Biochemist: The target is a glutaredoxin from Veillonellaceae.

Its sequence: MKLYVSHLCPECPPVLELIKEKGLNIPVVNITGSMPELKEFLHLRDTRPEFDSRRAGGYVGVPGLVTDEDTILFDEDLKKYLEAK

The starting minibinder: SNYFSYDAFNDEILQKMKDEMTEKVREKFEGEEAKKALDEASIIAMGIAIALRQGIDPEEYVNNFFENSDDDSDKVLKDITLEVIKKVLSSN

Structural biologist: All the structures and binding effects here are computed, not measured, and may be mistaken.

Biochemist: The first candidate is Tyr3His, at a binder loop residue resting against the target's Tyr59. What happens?

Structural biologist: It ranks about level, so the start remains the best design so far. His3 trades that contact for a backbone hydrogen bond to target Glu11, apparently an even exchange.

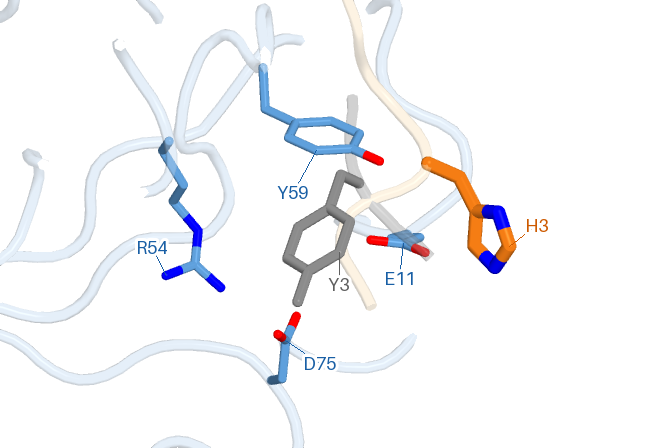
Tyr3His near Glu11 and Tyr59, with the old side chain gray, the new one orange and target residues blue. Throughout, dashed lines are the polar contacts of just the one model drawn; the text follows the consensus of the predictions, so the two can differ.

Biochemist: And Tyr6His with Phe65Tyr? Tyr6 touches target Gly58, while Phe65, in helix 3, lies along target Thr32 to Met35 and Leu38, sharing a backbone hydrogen bond with Met35.

Structural biologist: That ranks much lower. The binder docks differently, with Tyr65 against target Lys20 and His6 making no lasting contact. The original site may lack room for a hydroxyl, though either mutation could be responsible.

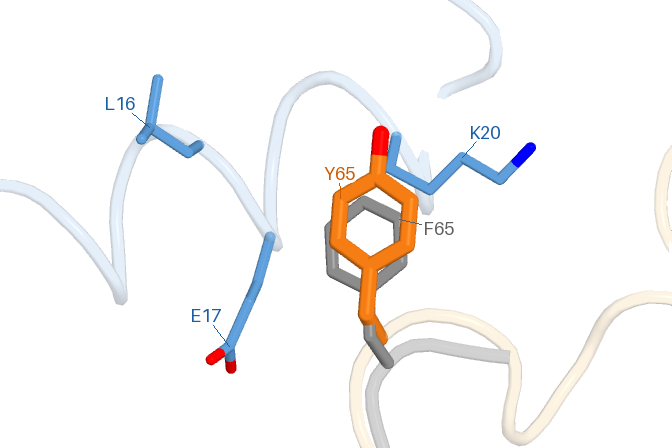
Phe65Tyr near target Leu16, Glu17 and Lys20, with the old binder overlaid on the new pose.

Biochemist: What about Phe4Ile, Asp39Gly and Ile43Leu?

Structural biologist: Phe4 nestles among target Ser6, Leu8, Cys9, Val60 and Val62. In helix 2, Asp39 sits near the target's like-charged Asp46, and Ile43 meets its Leu38 and Val60. The combination is expected to hurt. Ile4 keeps a backbone hydrogen bond to Val60 but reaches only that residue and Cys9. Gly39 grazes target Leu42 and Leu43 adds a contact there, perhaps too little to offset the lost ring.

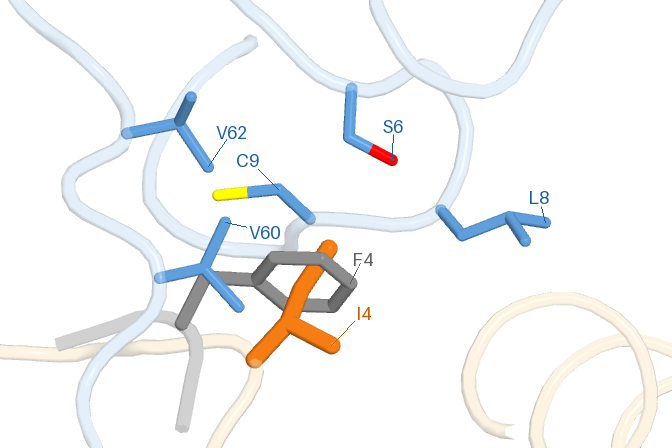
Phe4Ile among target Ser6, Leu8, Cys9, Val60 and Val62.

Biochemist: Next come Tyr6Leu, Asp39Arg and Ile43Phe, where the old residues neighbor target Gly58, Asp46, and Leu38 and Val60, respectively.

Structural biologist: The modelled interaction gets stronger, making this the best design so far. Leu6 touches target Val60 and forms a backbone hydrogen bond with Gly58. Arg39 replaces repulsion with a salt bridge to Asp46. Phe43 spreads across target Ile31, Leu38, Phe41, Leu42, Arg45 and Val60, a largely greasy surface suited to a ring. Each is a plausible contributor, but none is isolated.

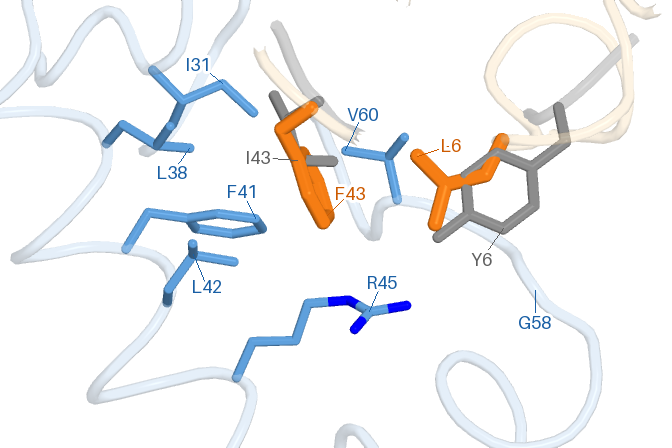
Ile43Phe and Tyr6Leu with target Leu38, Phe41, Leu42, Gly58 and Val60.

Biochemist: How does Tyr3His fare on this background, where Tyr3 has no consistent target contact?

Structural biologist: The ranking hardly moves, and Tyr3 stays. His3 leans on target Glu11, which seems to add little.

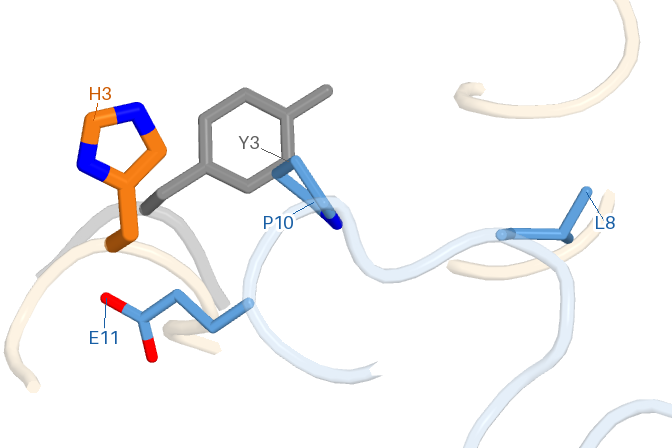
Tyr3His beside target Leu8, Pro10 and Glu11.

Biochemist: Take Ile44Phe, Phe65Leu and Asp74Glu. Ile44 skims target Met35 and Leu38, Phe65 covers Thr32 to Met35 plus Leu38, and Asp74 touches Met35 and pairs with Lys39.

Structural biologist: These are predicted to diminish binding sharply. Phe44 meets Met35 and Glu74 keeps the salt bridge, but Leu65 retains only Ser34 and Met35. The binder's Asp71 also loses its bridge to Lys39. I suspect reduced coverage at position 65, without being able to separate the three.

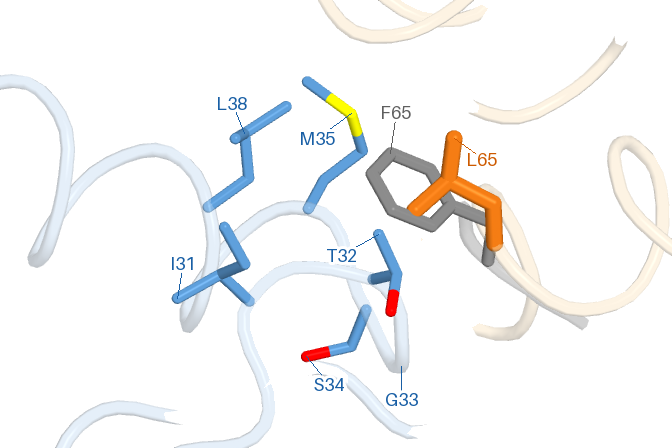
Phe65Leu against target Ile31 to Met35 and Leu38.

Biochemist: What of Phe4Leu, Glu40Ile and Phe43Leu? The rings occupy the target patches around Cys9 and Leu42, and Glu40 touches its Met35 and Leu42.

Structural biologist: The candidate ranks far lower. No reliable docking emerges, so there are no new contacts to read. Shrinking both rings may remove too much buried surface, though Ile40 could contribute.

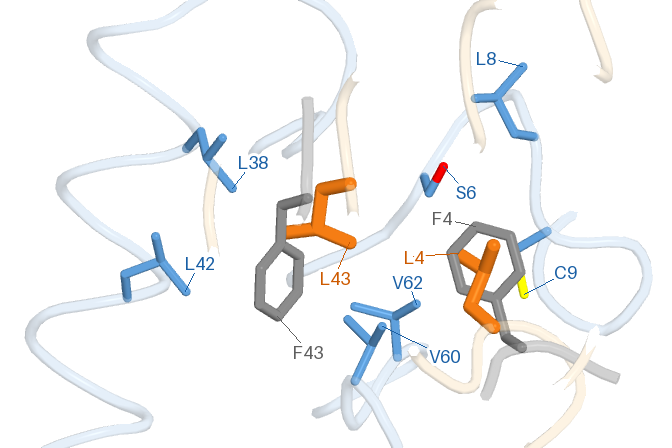
Phe4Leu and Phe43Leu with target Leu8, Cys9, Leu38, Leu42 and Val60.

Biochemist: And Ser1Phe with Ser5Val? Ser1 just brushes target Glu11, while Ser5 lies against Tyr59 and hydrogen-bonds to the Gly58 backbone.

Structural biologist: The modelled interaction weakens. Phe1 makes a backbone hydrogen bond to target Asp75. Val5 still meets Tyr59 but has no hydroxyl to offer Gly58, which may account for the decline.

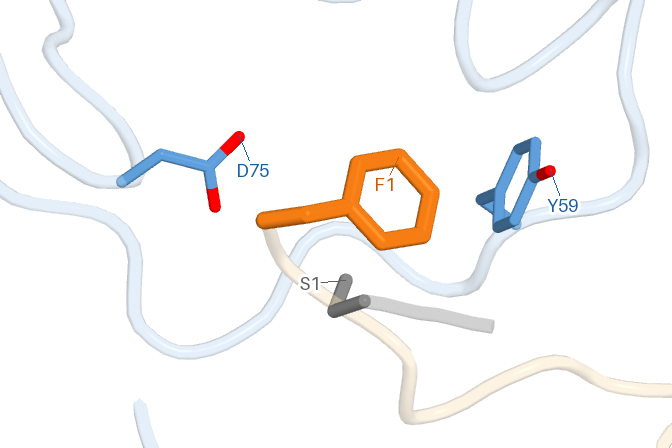
Ser1Phe near target Tyr59 and Asp75, with the old binder overlaid on the new pose.

Biochemist: Phe66 sits against the target's Met35. What does Phe66Lys do?

Structural biologist: It is expected to hurt badly. Lys66 touches target Ser34 and makes backbone hydrogen bonds with Gly33 and Met35, but contacts shift elsewhere, and binder Tyr61 loses its bond to target Thr32. New hydrogen bonds apparently cannot replace a nonpolar ring beside methionine.

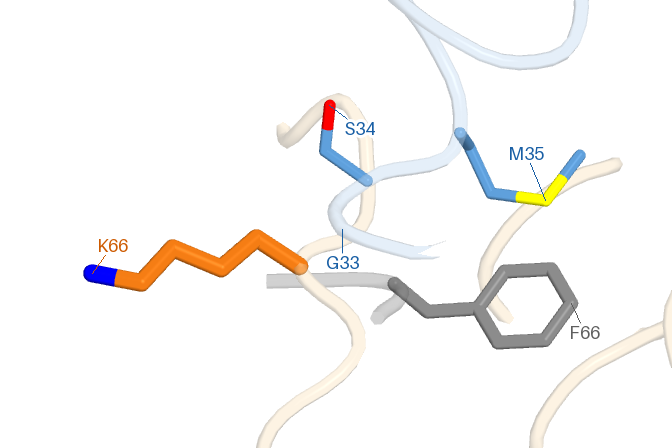
Phe66Lys beside target Gly33, Ser34 and Met35.

Biochemist: Consider Ser1His, Ser5Leu and Tyr61Arg. Ser1 is at the fringe of target Glu11, and Ser5 and Tyr61 bond to the backbones of its Gly58 and Thr32.

Structural biologist: Together they rank lower. His1 grazes target Asp75, and Arg61 preserves the Thr32 bond. Leu5 touches Tyr59 but lacks the Gly58 bond, as valine did, and binder Met46 leaves Val60. That hints at a role for Ser5, although it never changes alone.

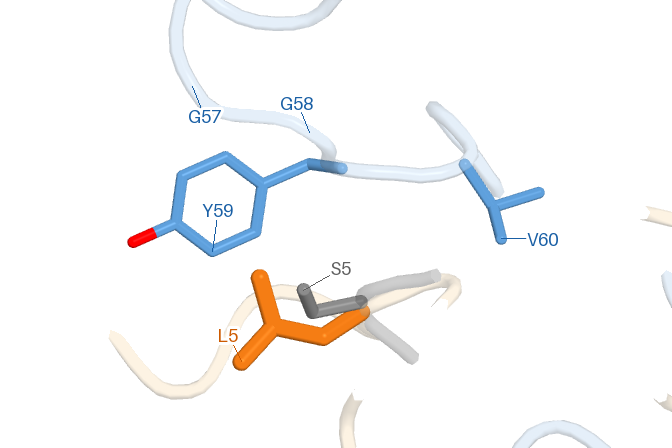
Ser5Leu alongside target Gly57 to Val60.

Biochemist: What about Glu40Met alone, replacing the residue against target Met35 and Leu42?

Structural biologist: Predicted binding diminishes. Met40 reaches target Met35, Leu38 and Lys39, while binder Ser69 loses Met35. The contacts give no clear explanation, though losing a negative charge near Lys39 might matter.

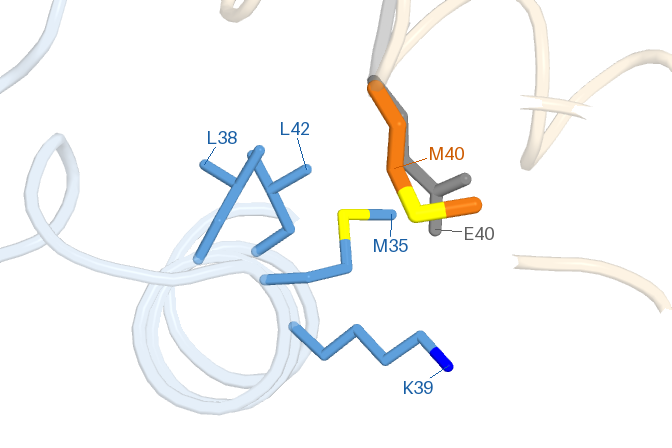
Glu40Met with target Met35, Leu38, Lys39 and Leu42.

Biochemist: And Phe43Pro, at the ring spanning the target's patch around Leu38, Phe41 and Leu42?

Structural biologist: The modelled interaction becomes much weaker. Pro43 reaches only Leu38, and binder Leu6 loses its backbone bond to target Gly58. Proline probably leaves the patch uncovered and, lacking an amide hydrogen, may also disturb helix 2.

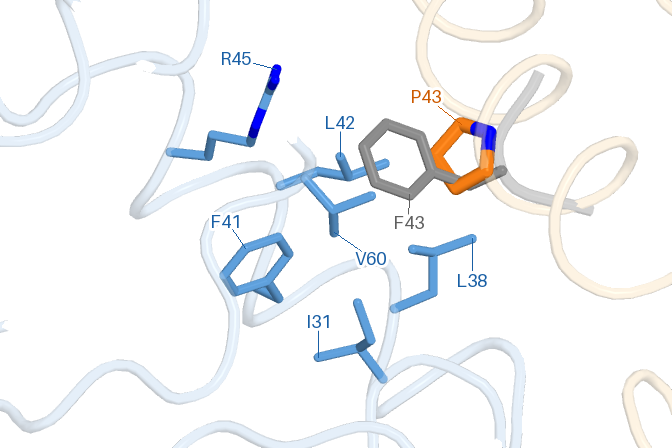
Phe43Pro facing target Ile31, Leu38, Phe41, Leu42, Arg45 and Val60.

Biochemist: How about Arg39Ser with Asn68Asp? Arg39 has the salt bridge to target Asp46, and Asn68 lightly brushes Pro36.

Structural biologist: The ranking is essentially unchanged, and neither is kept. Ser39 only grazes target Leu42, and Asp68 stays at the edge of Pro36. The bridge therefore looks dispensable, unless Asp68 compensates.

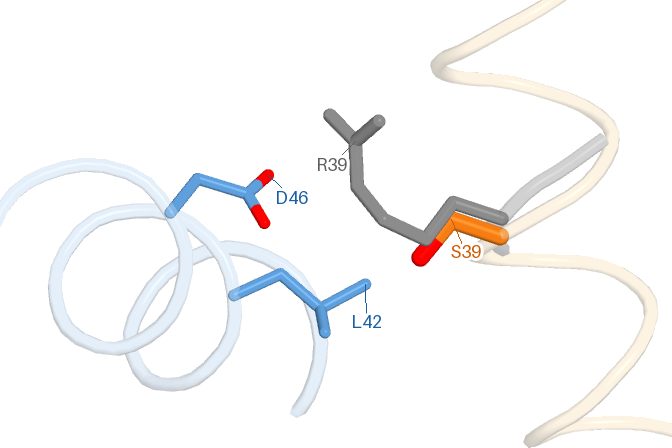
Arg39Ser near target Leu42 and Asp46.

Biochemist: Ile44 makes only glancing contact with target Met35 and Leu38. What does Ile44Tyr do?

Structural biologist: It is predicted to boost binding, giving a new best design so far. Tyr44 settles against Met35, though binder Glu40 loses target Leu42 and Ser69 loses Met35. Aromatic rings often suit methionine's sulfur, which may explain the gain. Phe44 made that contact too, but its companion mutations could have masked any benefit.

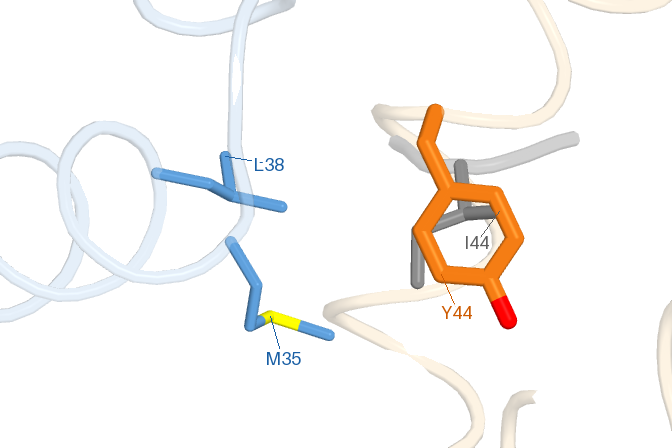
Ile44Tyr beside target Met35 and Leu38.

Biochemist: Then Ile50Met with Asp72Pro? Ile50 touches target Leu8, and Asp72, in helix 4, has no stable target contact.

Structural biologist: This pair ranks higher and becomes the best design so far. Met50 stays on Leu8, now joined by the binder's Phe9, while Pro72 remains off the target. Flexible methionine may fit better, or proline may steady the start of its helix; the credit cannot be divided.

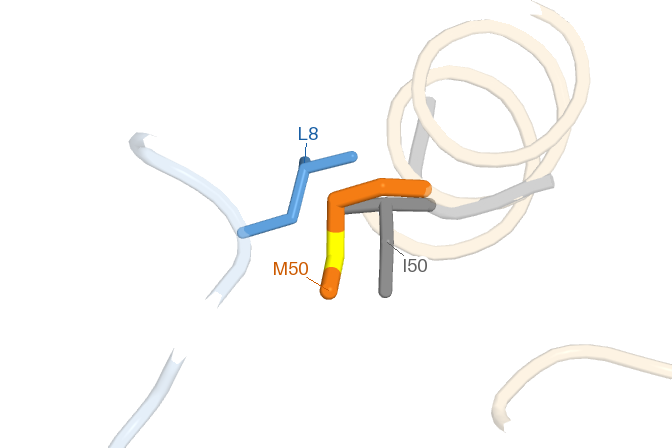
Ile50Met next to target Leu8.

Biochemist: What happens with Asn2His, where the asparagine now scarcely reaches target Glu11?

Structural biologist: Predicted binding stays about the same, so Asn2 remains. His2 has no persistent contact, suggesting this position contributes little.

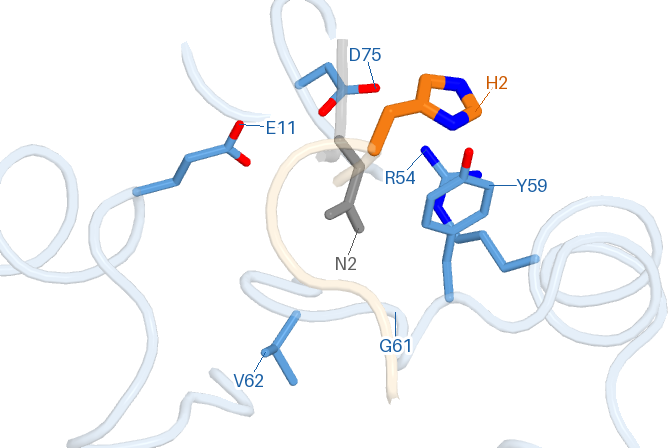
Asn2His with target Glu11, Tyr59 and Asp75.

Biochemist: And Phe4Ser? The ring now contacts target Leu8, Cys9, Pro10, Val60 and Val62, with its backbone bonded to Val60.

Structural biologist: That is expected to hurt. Ser4 touches only target Tyr59, and the backbone bond disappears. Binder Tyr3 moves toward target Ser6 and Val60, but Phe9 and Met46 lose their contacts. A small polar side chain seems unable to anchor the loop here.

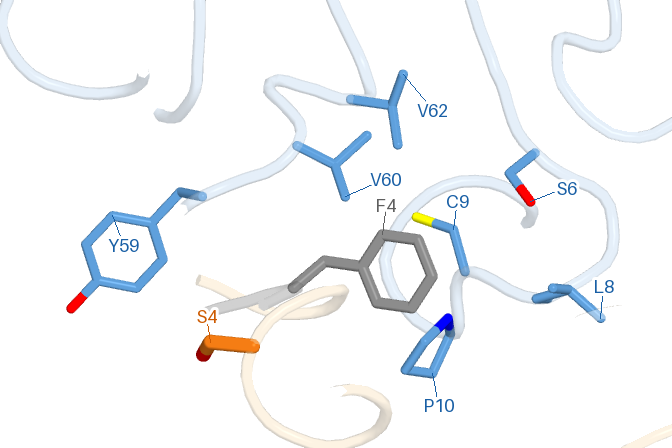
Phe4Ser with target Leu8, Cys9, Pro10, Tyr59, Val60 and Val62.

Biochemist: What about Tyr3His, Phe4Trp and Leu38Ile? Tyr3 skims target Glu11 and Tyr59, Phe4 occupies that same site, and the binder's Leu38 has no regular target contact.

Structural biologist: The set ranks lower. Trp4 keeps all of phenylalanine's contacts and adds target Ser6, while His3 and Ile38 resemble their predecessors, so contacts do not explain it. Tryptophan may fit awkwardly, or Ile38 may unsettle its helix.

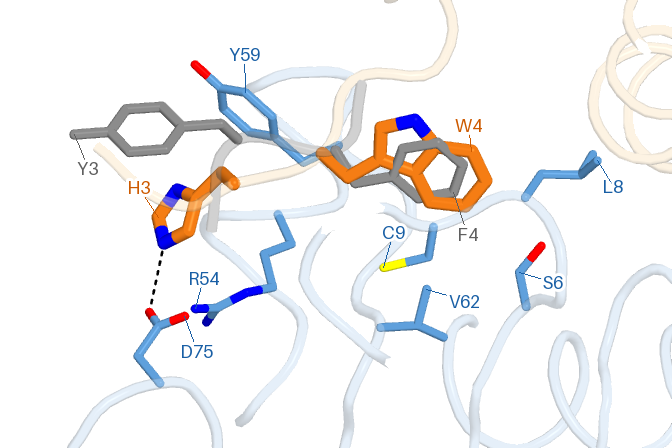
Phe4Trp and Tyr3His near target Ser6, Leu8, Cys9, Tyr59 and Val62.

Biochemist: Met46 lies against the target's Val60. How does Met46Lys fare?

Structural biologist: The modelled interaction gets weaker. Lys46 gives up Val60 and merely grazes target Leu8, which binder Phe9 no longer touches. A charge is probably unwelcome between these nonpolar residues.

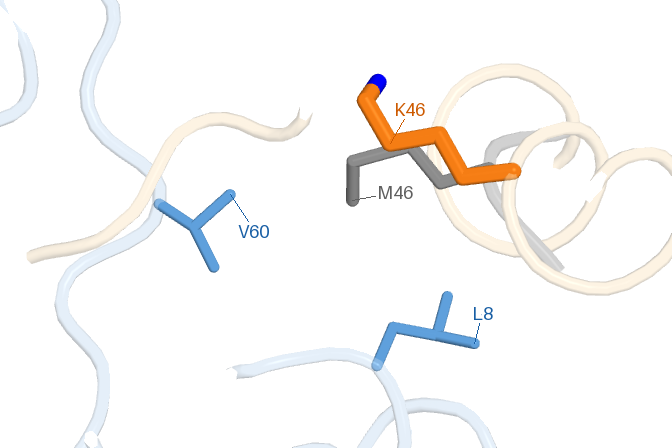
Met46Lys near target Leu8 and Val60.

Biochemist: Which design comes out best overall?

Structural biologist: The one carrying Tyr6Leu, Asp39Arg, Ile43Phe, Ile44Tyr, Ile50Met and Asp72Pro. It ranks far higher than the start, with a confidently predicted interface.

Its sequence: SNYFSLDAFNDEILQKMKDEMTEKVREKFEGEEAKKALREASFYAMGIAMALRQGIDPEEYVNNFFENSDDPSDKVLKDITLEVIKKVLSSN

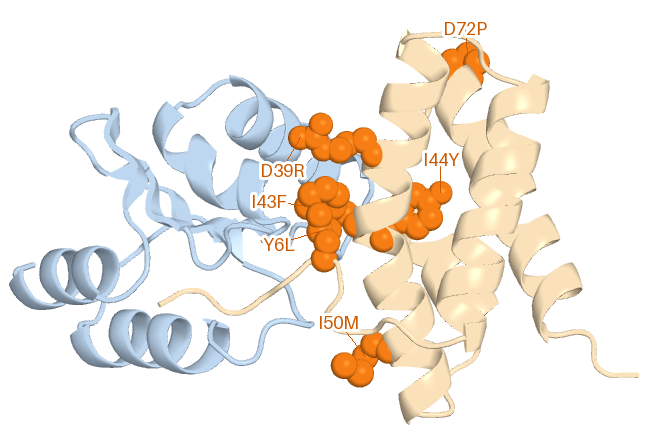
The final complex, with the target pale blue, the binder pale orange and side chains that differ from the start as orange spheres.

Biochemist: So what does this target want from a binder?

Structural biologist: The predictions favor aromatic rings on its nonpolar patches: Phe4 by target Cys9 and Val62, Phe43 over Leu38 and Leu42, and Tyr44, Phe65 and Phe66 around Met35. They also favor uncharged, greasy side chains, with Leu6 and Met46 on target Val60 and Met50 on Leu8.

Backbone hydrogen bonds link binder positions 4, 6 and 65 to target Val60, Gly58 and Met35. Ser5 and Glu40 look worth keeping, as do Asp71 and Asp74 opposite target Lys39. Binder positions 2, 3 and probably 39 are more tolerant.

The predictions argue against serine at 4, proline at 43, methionine at 40 and lysine at 46 or 66. Other replacements of Phe4 or Phe65 also look risky, though these appear only alongside other mutations.